Sequential edits to a 63-residue minibinder against phosphoglycerate mutase

The target was phosphoglycerate mutase, possibly one domain of it: MSKCIMLIRHAEKPHGEDGGVDESGRDDPNSLSVQGWRRAGALVPYFSALAERLHPQVLERPQHILAARPTAMHPSTRPYDTVEGLADRLGVAVDERWSDHDPVDKLAWHLRSLDAPVLVCWRHDDLPKLAKAITTVDEVPENWPSERFDLTWSFRCQAGRWLFQQVPQLLLAGDRLTPVDWPQNRARARQAA

The starting design, and the first reference, was the minibinder: MIVIVPGGSPNEFDIVDVETGELIATVPVVLFPKTPEEKEEARKADDLIVKIILDYLERKSKQ

Predicted structure:
Amino acid sequence: MSKCIMLIRHAEKPHGEDGGVDESGRDDPNSLSVQGWRRAGALVPYFSALAERLHPQVLERPQHILAARPTAMHPSTRPYDTVEGLADRLGVAVDERWSDHDPVDKLAWHLRSLDAPVLVCWRHDDLPKLAKAITTVDEVPENWPSERFDLTWSFRCQAGRWLFQQVPQLLLAGDRLTPVDWPQNRARARQAA
Amino acid sequence: MIVIVPGGSPNEFDIVDVETGELIATVPVVLFPKTPEEKEEARKADDLIVKIILDYLERKSKQ
Repeated sequence: MSKCIMLIRHAEKPHGEDGGVDESGRDDPNSLSVQGWRRAGALVPYFSALAERLHPQVLERPQHILAARPTAMHPSTRPYDTVEGLADRLGVAVDERWSDHDPVDKLAWHLRSLDAPVLVCWRHDDLPKLAKAITTVDEVPENWPSERFDLTWSFRCQAGRWLFQQVPQLLLAGDRLTPVDWPQNRARARQAA
Repeated sequence: MIVIVPGGSPNEFDIVDVETGELIATVPVVLFPKTPEEKEEARKADDLIVKIILDYLERKSKQ
């Protein structure tokens, strides 16, 4: 079961009076909040061991990790910061060759061509477009809500089809049990009612 | 359903069963591991989290 694409948003960004900090605890508005660093820390045991045990057939331990590369227009290091500790624990490099400047279809083609589980840490504005490019058989949410940092969007290949599922992480207090609402879930909910 | 939440101190996580409200354990966390020693401490803490959660889930499945 080596064809698994997992998408996450970077962990919590600075908000309000929490101005963001770097790995040394110094102010850095382009990195994570304290809450974001707690999530990044919790993601290590989560993706290295727990996720595949808790969600068999949906999530797998990553063998590749990608993070959106900072650019002059978007200098944020949050995608890298979110996954660096996990990558270090797994002994894999964080692949930063891709940014929001690259065509999403080329990234999706690259991800689908990998013969191993991949985790991609991205920005919420671009996640729905990437998800649409990966799956051709499922509808996906039109938006990743700006307040959600606590989801994994999983794509599994079955018979040449890339099937979409959402998995709430449930790692920190305030995380939600419910995924983003989307047409396929609404249809299923109406049938069960 | 199990969650890992910030504990009462900045260097701890609580592992909580959200269905029962039970505090399963409080475990250390190394938030910014830099040195090889700190990274090994973080690895041990992560392994403890995994063991606690998996042991708990096994006990629950036998009830």

Structures and outcomes alike were computed; no affinity was measured, and whether any of these designs binds is unknown.

1. The first candidate carried the edit I53V, in helix 1 of the binder. Under I53V, the interface with the target was predicted to become weaker. In the reference, I53 lay against target L50, an apolar contact between two branched side chains. Valine is also apolar but one carbon smaller, and the model gave V53 no placement that could be trusted. Poorer filling of the space beside L50 is a possible reason, though the uncertain placement leaves this open. The starting design remained the reference.

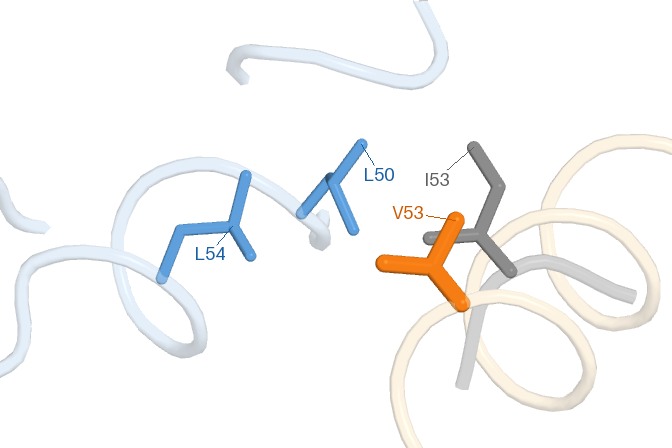
I53V, with target residues L50 and L54; the old side chain is gray, the new one orange and the target's residues blue. Throughout, dashed lines are the polar contacts of just the one model drawn; the description keeps to bonds found in a majority of the models.

2. The second candidate carried P6L, in strand 1. On the predictions, P6L was a gain for binding. P6 had rested against target R38, whereas L6 turned to target L172, an apolar partner. Elsewhere, the backbone of S9 gained a hydrogen bond to R38 and F13 came into contact with target G41 and A42, while M1 lost its contact with target L177. Leucine's larger, flexible apolar side chain probably suits a leucine neighbour better than proline does. P6L was carried forward into the new reference.

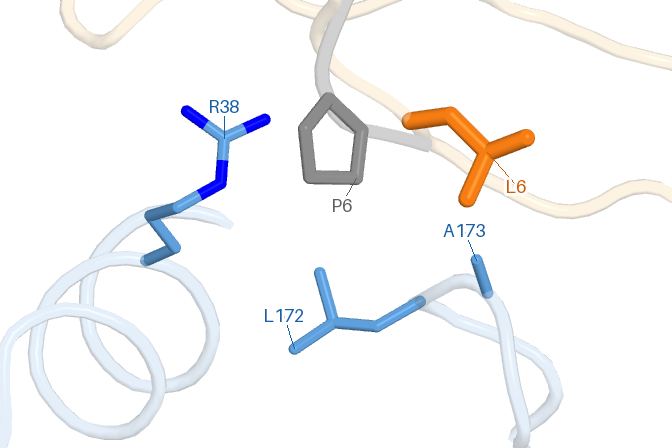
P6L, with target residues R38, L172 and A173.

3. The third candidate combined I2D in strand 1 with V50W in helix 1. Modelled in complex with the target, the I2D + V50W variant was seemingly a much weaker binder. I2 had made only marginal contact with target L170, but V50 had been in close apolar contact with target P45, A49 and L50. Neither D2 nor W50 was placed with confidence. Tryptophan is far bulkier than valine and may not have fitted the space V50 occupied, but the two edits were not separated. The reference was unchanged.

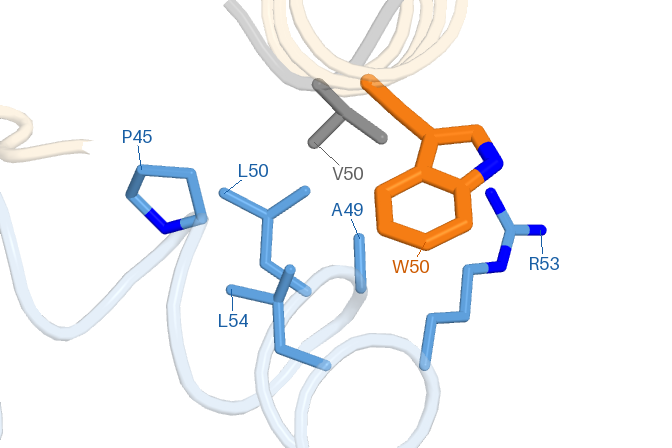
V50W, with target residues P45, A49, L50, R53 and L54.

4. The fourth candidate carried I4S, in strand 1. With I4S swapped in, the binder was expected to end up a stronger binder. The contacts do not explain this. I4 had been held against target L171, while the smaller, polar S4 only grazed target L170, L171 and L172, and the hydrogen bond from the S9 backbone to target R38 disappeared. Contact was therefore lost on both counts, and the cause of the predicted gain remains unknown. I4S joined P6L in the reference.

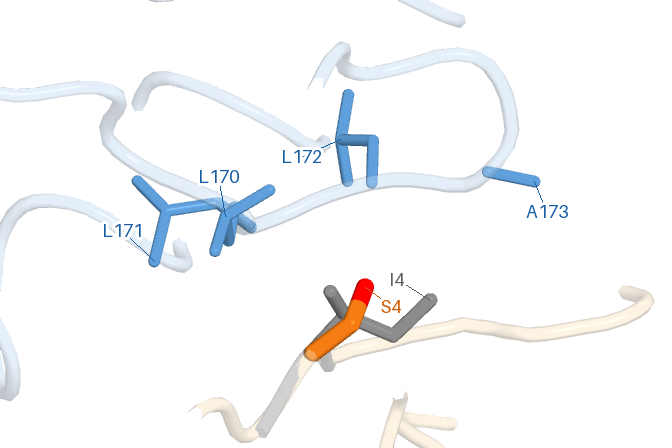
I4S, with target residues L170, L171, L172 and A173.

5. The fifth candidate carried F13H, in strand 2. With F13H introduced, the computed verdict for binding was no change. F13 had lain against target G41 and A42; H13, smaller and more polar, made only light contact with target R38 and A42. In the same model, the side chain of S4 formed a hydrogen bond to the backbone of target L170. That new bond may have offset the thinner contact at position 13. F13 was retained, and the reference stood.

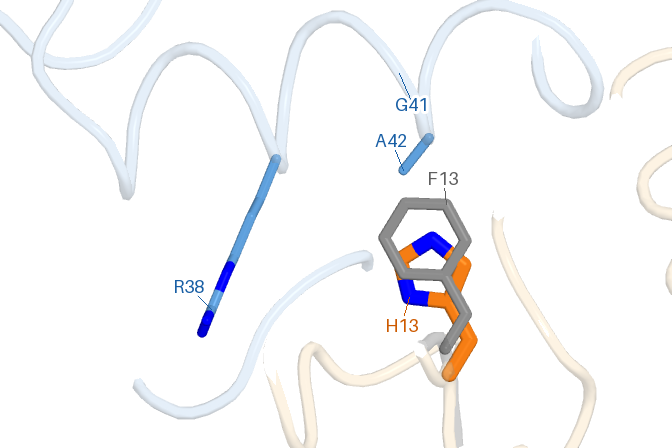
F13H, with target residues R38, G41 and A42.

6. The sixth candidate combined F32V, in a loop, with K39L and L54E, both in helix 1. Under F32V + K39L + L54E, the interface was predicted to become weaker. V32 still touched target E23 and W37, as F32 had. K39 had formed a salt bridge with target D88, which L39 could only brush against. Binder L54 had covered target L50 and R53; E54 instead paired its charge with R53. The S9 backbone regained its hydrogen bond to target R38. Loss of the K39 charge pair and of apolar cover on L50 may both have contributed, but the shares cannot be assigned. The reference was unchanged.

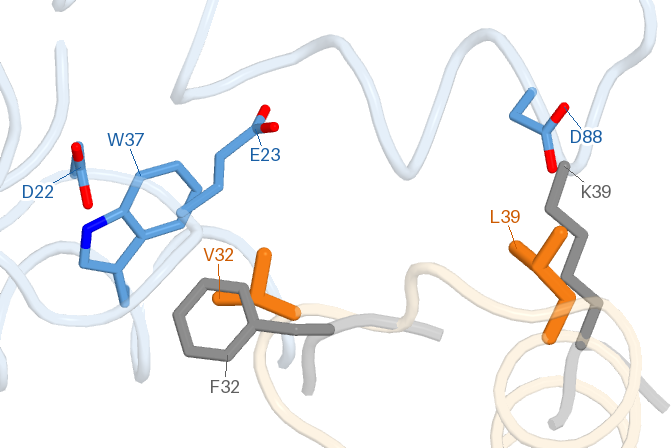
F32V and K39L, with target residues D22, E23, W37 and D88.

7. The seventh candidate combined L6K in strand 1, F13P in strand 2 and L31I in a loop. On the predictions, this set was a loss for binding. L6 had been in firm contact with target L172, but K6 made only slight contact with target L172 and A173. F13 had covered target G41 and A42, and P13 kept no lasting contact with the target. I31 stayed against target R38, as L31 had, and K34 gained a side-chain hydrogen bond to the backbone of target S24. A charged lysine is a poor match for apolar L172, which may be part of the reason. None of the three edits was kept.

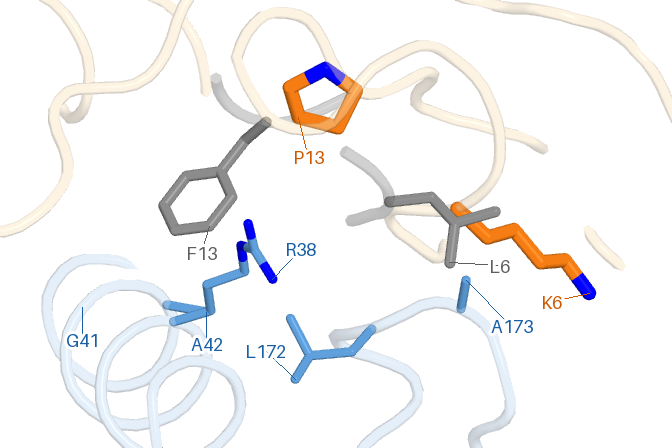
L6K and F13P, with target residues R38, G41, A42, L172 and A173.

8. The eighth candidate combined V50I and L57I, both in helix 1. Modelled in complex with the target, the V50I + L57I variant was seemingly a stronger binder. I50 kept the contacts of V50 with target P45, A49 and L50, and I57 settled against target L54, which L57 had only grazed. The S9 backbone again bonded to target R38, and F32 reached target V21 and G25. Against this, R43 lost its contact with target R89 and D46 its salt bridge with the same residue. Fuller apolar contact along the helix may have outweighed those losses, although the edits were not tested apart. Both were carried forward into the reference.

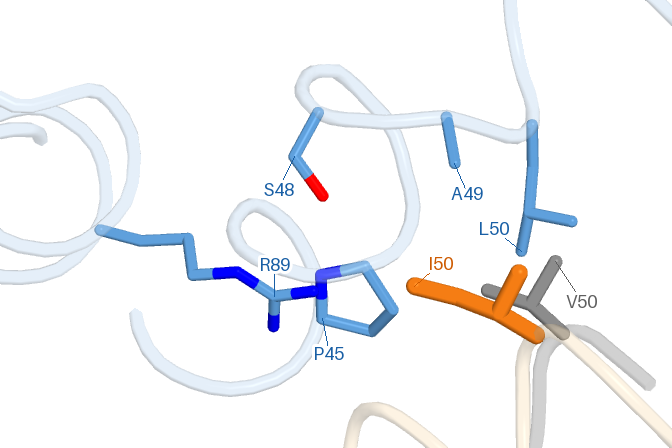
V50I, with target residues P45, S48, A49, L50 and R89.

9. The ninth candidate combined P10D, in a loop, with I53V in helix 1. With P10D + I53V swapped in, the binder was expected to bind just like the reference. P10 had touched target R38 lightly; D10 touched target V34 and R38 no more firmly. V53 was now placed with confidence and kept the contact of I53 with target L50. The near-identical contacts are consistent with the flat outcome. Neither edit was kept.

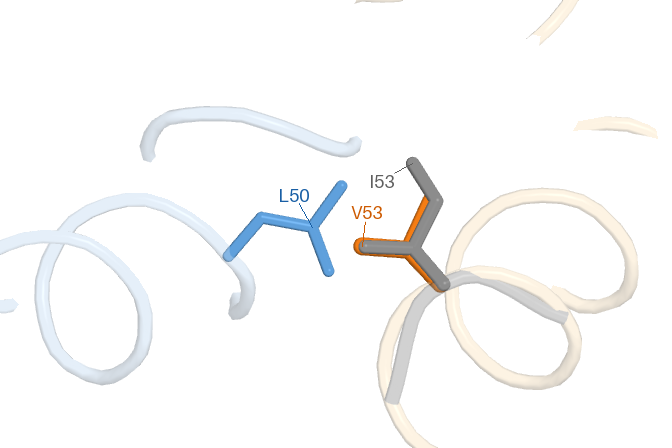
I53V, with target residue L50.

10. The tenth candidate combined S4I in strand 1, F13Y in strand 2 and I50S in helix 1. With these edits introduced, the computed verdict was a large impairment. I4 made only faint contact with target L170, as S4 had. Y13 appeared well engaged: its side chain hydrogen-bonded to the backbone of target R38 and A42, and it lay against G41 and A42. S50, however, merely skimmed target P45, A49 and L50, which I50 had covered, and I57 lost target L54. Putting a small polar side chain against an apolar patch is the likeliest reason, though the combination does not prove it. The reference was unchanged.

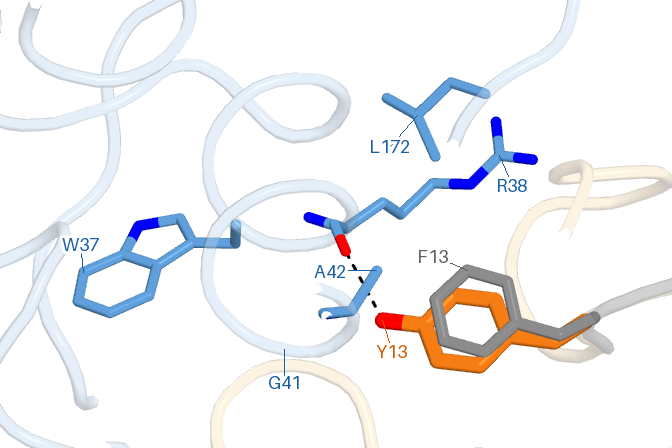
F13Y, with target residues W37, R38, G41, A42 and L172.

11. The eleventh candidate combined L6F in strand 1 with I50L in helix 1. Under L6F + I50L, the interface was predicted to become much weaker. L6 had lain against target L171 and shared a backbone hydrogen bond with target L172; F6 did neither and only skirted target R38. L50 of the binder held target A49 but lost P45 and target L50. Further along the helix, binder L54 lost target L50 and I57 lost target L54. Both edits stayed apolar, so the shape of the side chains may have mattered more than their polarity. Neither was kept.

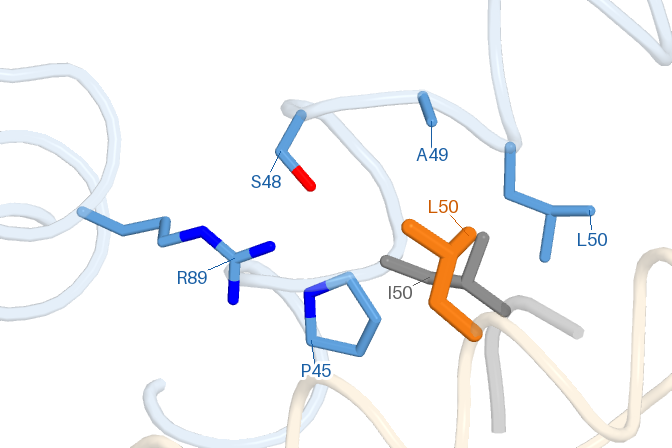
I50L, with target residues P45, S48, A49, L50 and R89.

12. The twelfth candidate combined V5I in strand 1, F13R in strand 2 and I53V in helix 1. On the predictions, V5I + F13R + I53V was a gain for binding. V5 had touched target L170; I5 shared a backbone hydrogen bond with L170 and lay against L171. The side chain of R13 hydrogen-bonded to the backbone of target R38 and still covered G41 and A42. V53 kept target L50. S4 and P10 moved into closer contact with target L170 and V34, while D46 lost V44. The added hydrogen bonds may have helped, but no single edit can be credited. All three were carried forward into the reference.

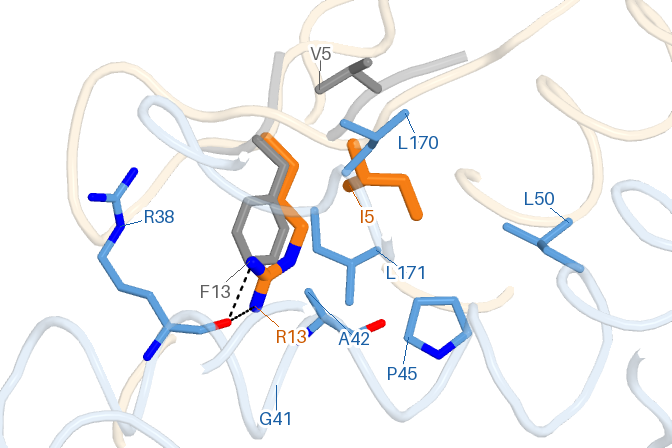
F13R and V5I, with target residues R38, G41, A42, P45, L50, L170 and L171.

13. The thirteenth candidate carried R13E, in strand 2. Modelled in complex with the target, the R13E variant was seemingly a weaker binder. E13 formed a salt bridge with target R38, but the side-chain hydrogen bond of R13 to the R38 backbone and its contact with G41 and A42 were gone. The G7 backbone also lost its hydrogen bond to R38, and P10 lost target V34, while D46 regained V44. One favourable charge pair probably did not repay the several contacts lost. R13 was retained.

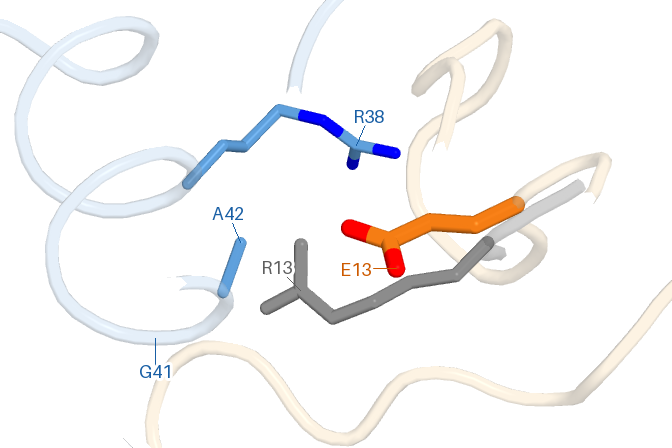
R13E, with target residues R38, G41 and A42.

14. The fourteenth candidate combined I49K and V53A, both in helix 1. With I49K + V53A swapped in, the binder was expected to end up a far weaker binder. I49 had lain against target P45, which K49 barely met. A53 still touched target L50, though with a smaller side chain. In strand 1, I5 lost its backbone hydrogen bond with target L170 and its contact with L171, and the G7 backbone lost R38. Exchanging an apolar side chain for a charged one beside P45 may have contributed; the changes in the strand are not explained by the edits themselves. The reference was unchanged.

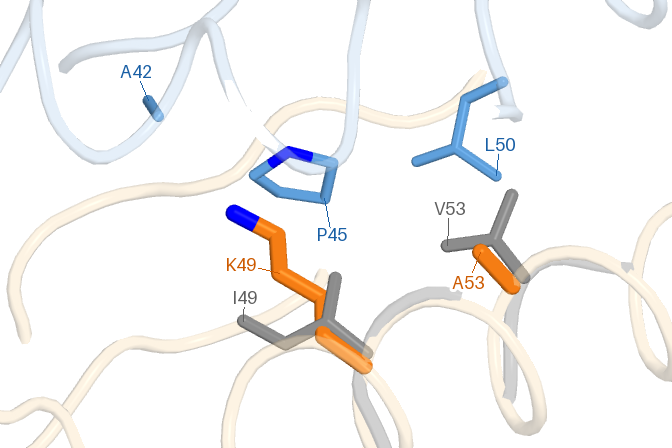
I49K and V53A, with target residues A42, P45 and L50.

15. The fifteenth candidate combined R13K in strand 2 with D47S and L54F in helix 1. With these edits introduced, the computed verdict was impairment. K13 kept a side-chain hydrogen bond to the backbone of target R38, but its positive charge sat near that of R38 and it no longer touched G41. S47 lost the salt bridge of D47 with target R89, although D46 took up a salt bridge there and R43 also made contact. F54 held target L50 and R53 and added A49. F32 lost target V21 and S24, and I49 lost P45. The lost charge pair at D47 is one plausible cause among several. None of these edits was kept.

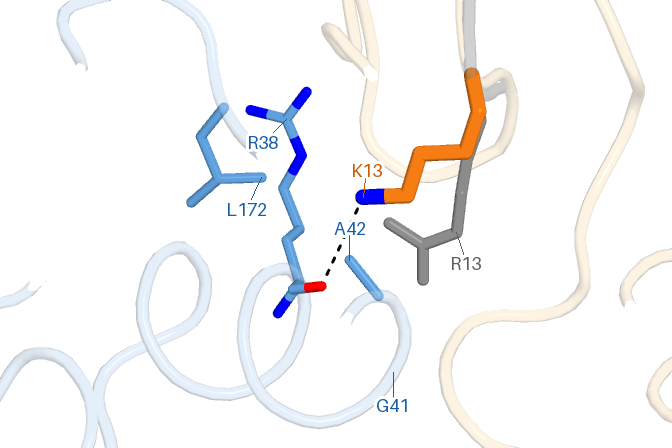
R13K, with target residues R38, G41, A42 and L172.

The overall best design was therefore the reference from the twelfth candidate, predicted to be far better than the starting design. It carried I4S, V5I, P6L, F13R, V50I, I53V and L57I: MIVSILGGSPNERDIVDVETGELIATVPVVLFPKTPEEKEEARKADDLIIKIVLDYIERKSKQ

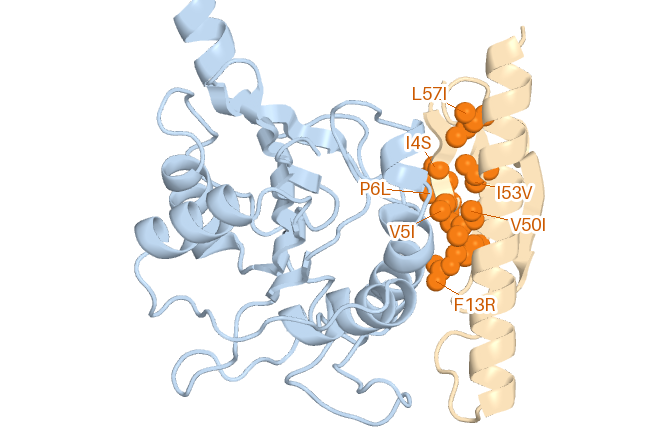
The whole final complex, with the target in pale blue, the binder in pale orange and the side chains that differ from the start as orange spheres.

What the predictions favor against this target is, first, an apolar face on helix 1. Positions 49, 50, 53, 54 and 57 meet target P45, A49, L50, R53 and L54. Position 50 favored isoleucine or valine; tryptophan, serine and leucine there all appeared in much weaker candidates, always beside other edits. Position 53 tolerated valine in some settings but not in the first. Lysine at 49 and glutamate at 54 are best avoided, with the same caution about combined edits.

In strand 1, leucine at position 6 and serine at position 4 were each supported by a single edit, although the benefit of serine remains unexplained. Isoleucine at 5 came in with other edits. At position 13, arginine was favored over glutamate, which on its own weakened the predicted interface; phenylalanine and histidine scarcely differed. A side chain that can both hydrogen-bond to the backbone of target R38 and cover G41 and A42 seems suitable there.

Around the edge, D47 facing target R89 and F32 near target E23 and W37 are worth keeping, though their replacements were tested only in combination. Above all, a new charge pair should not be bought with lost contacts elsewhere.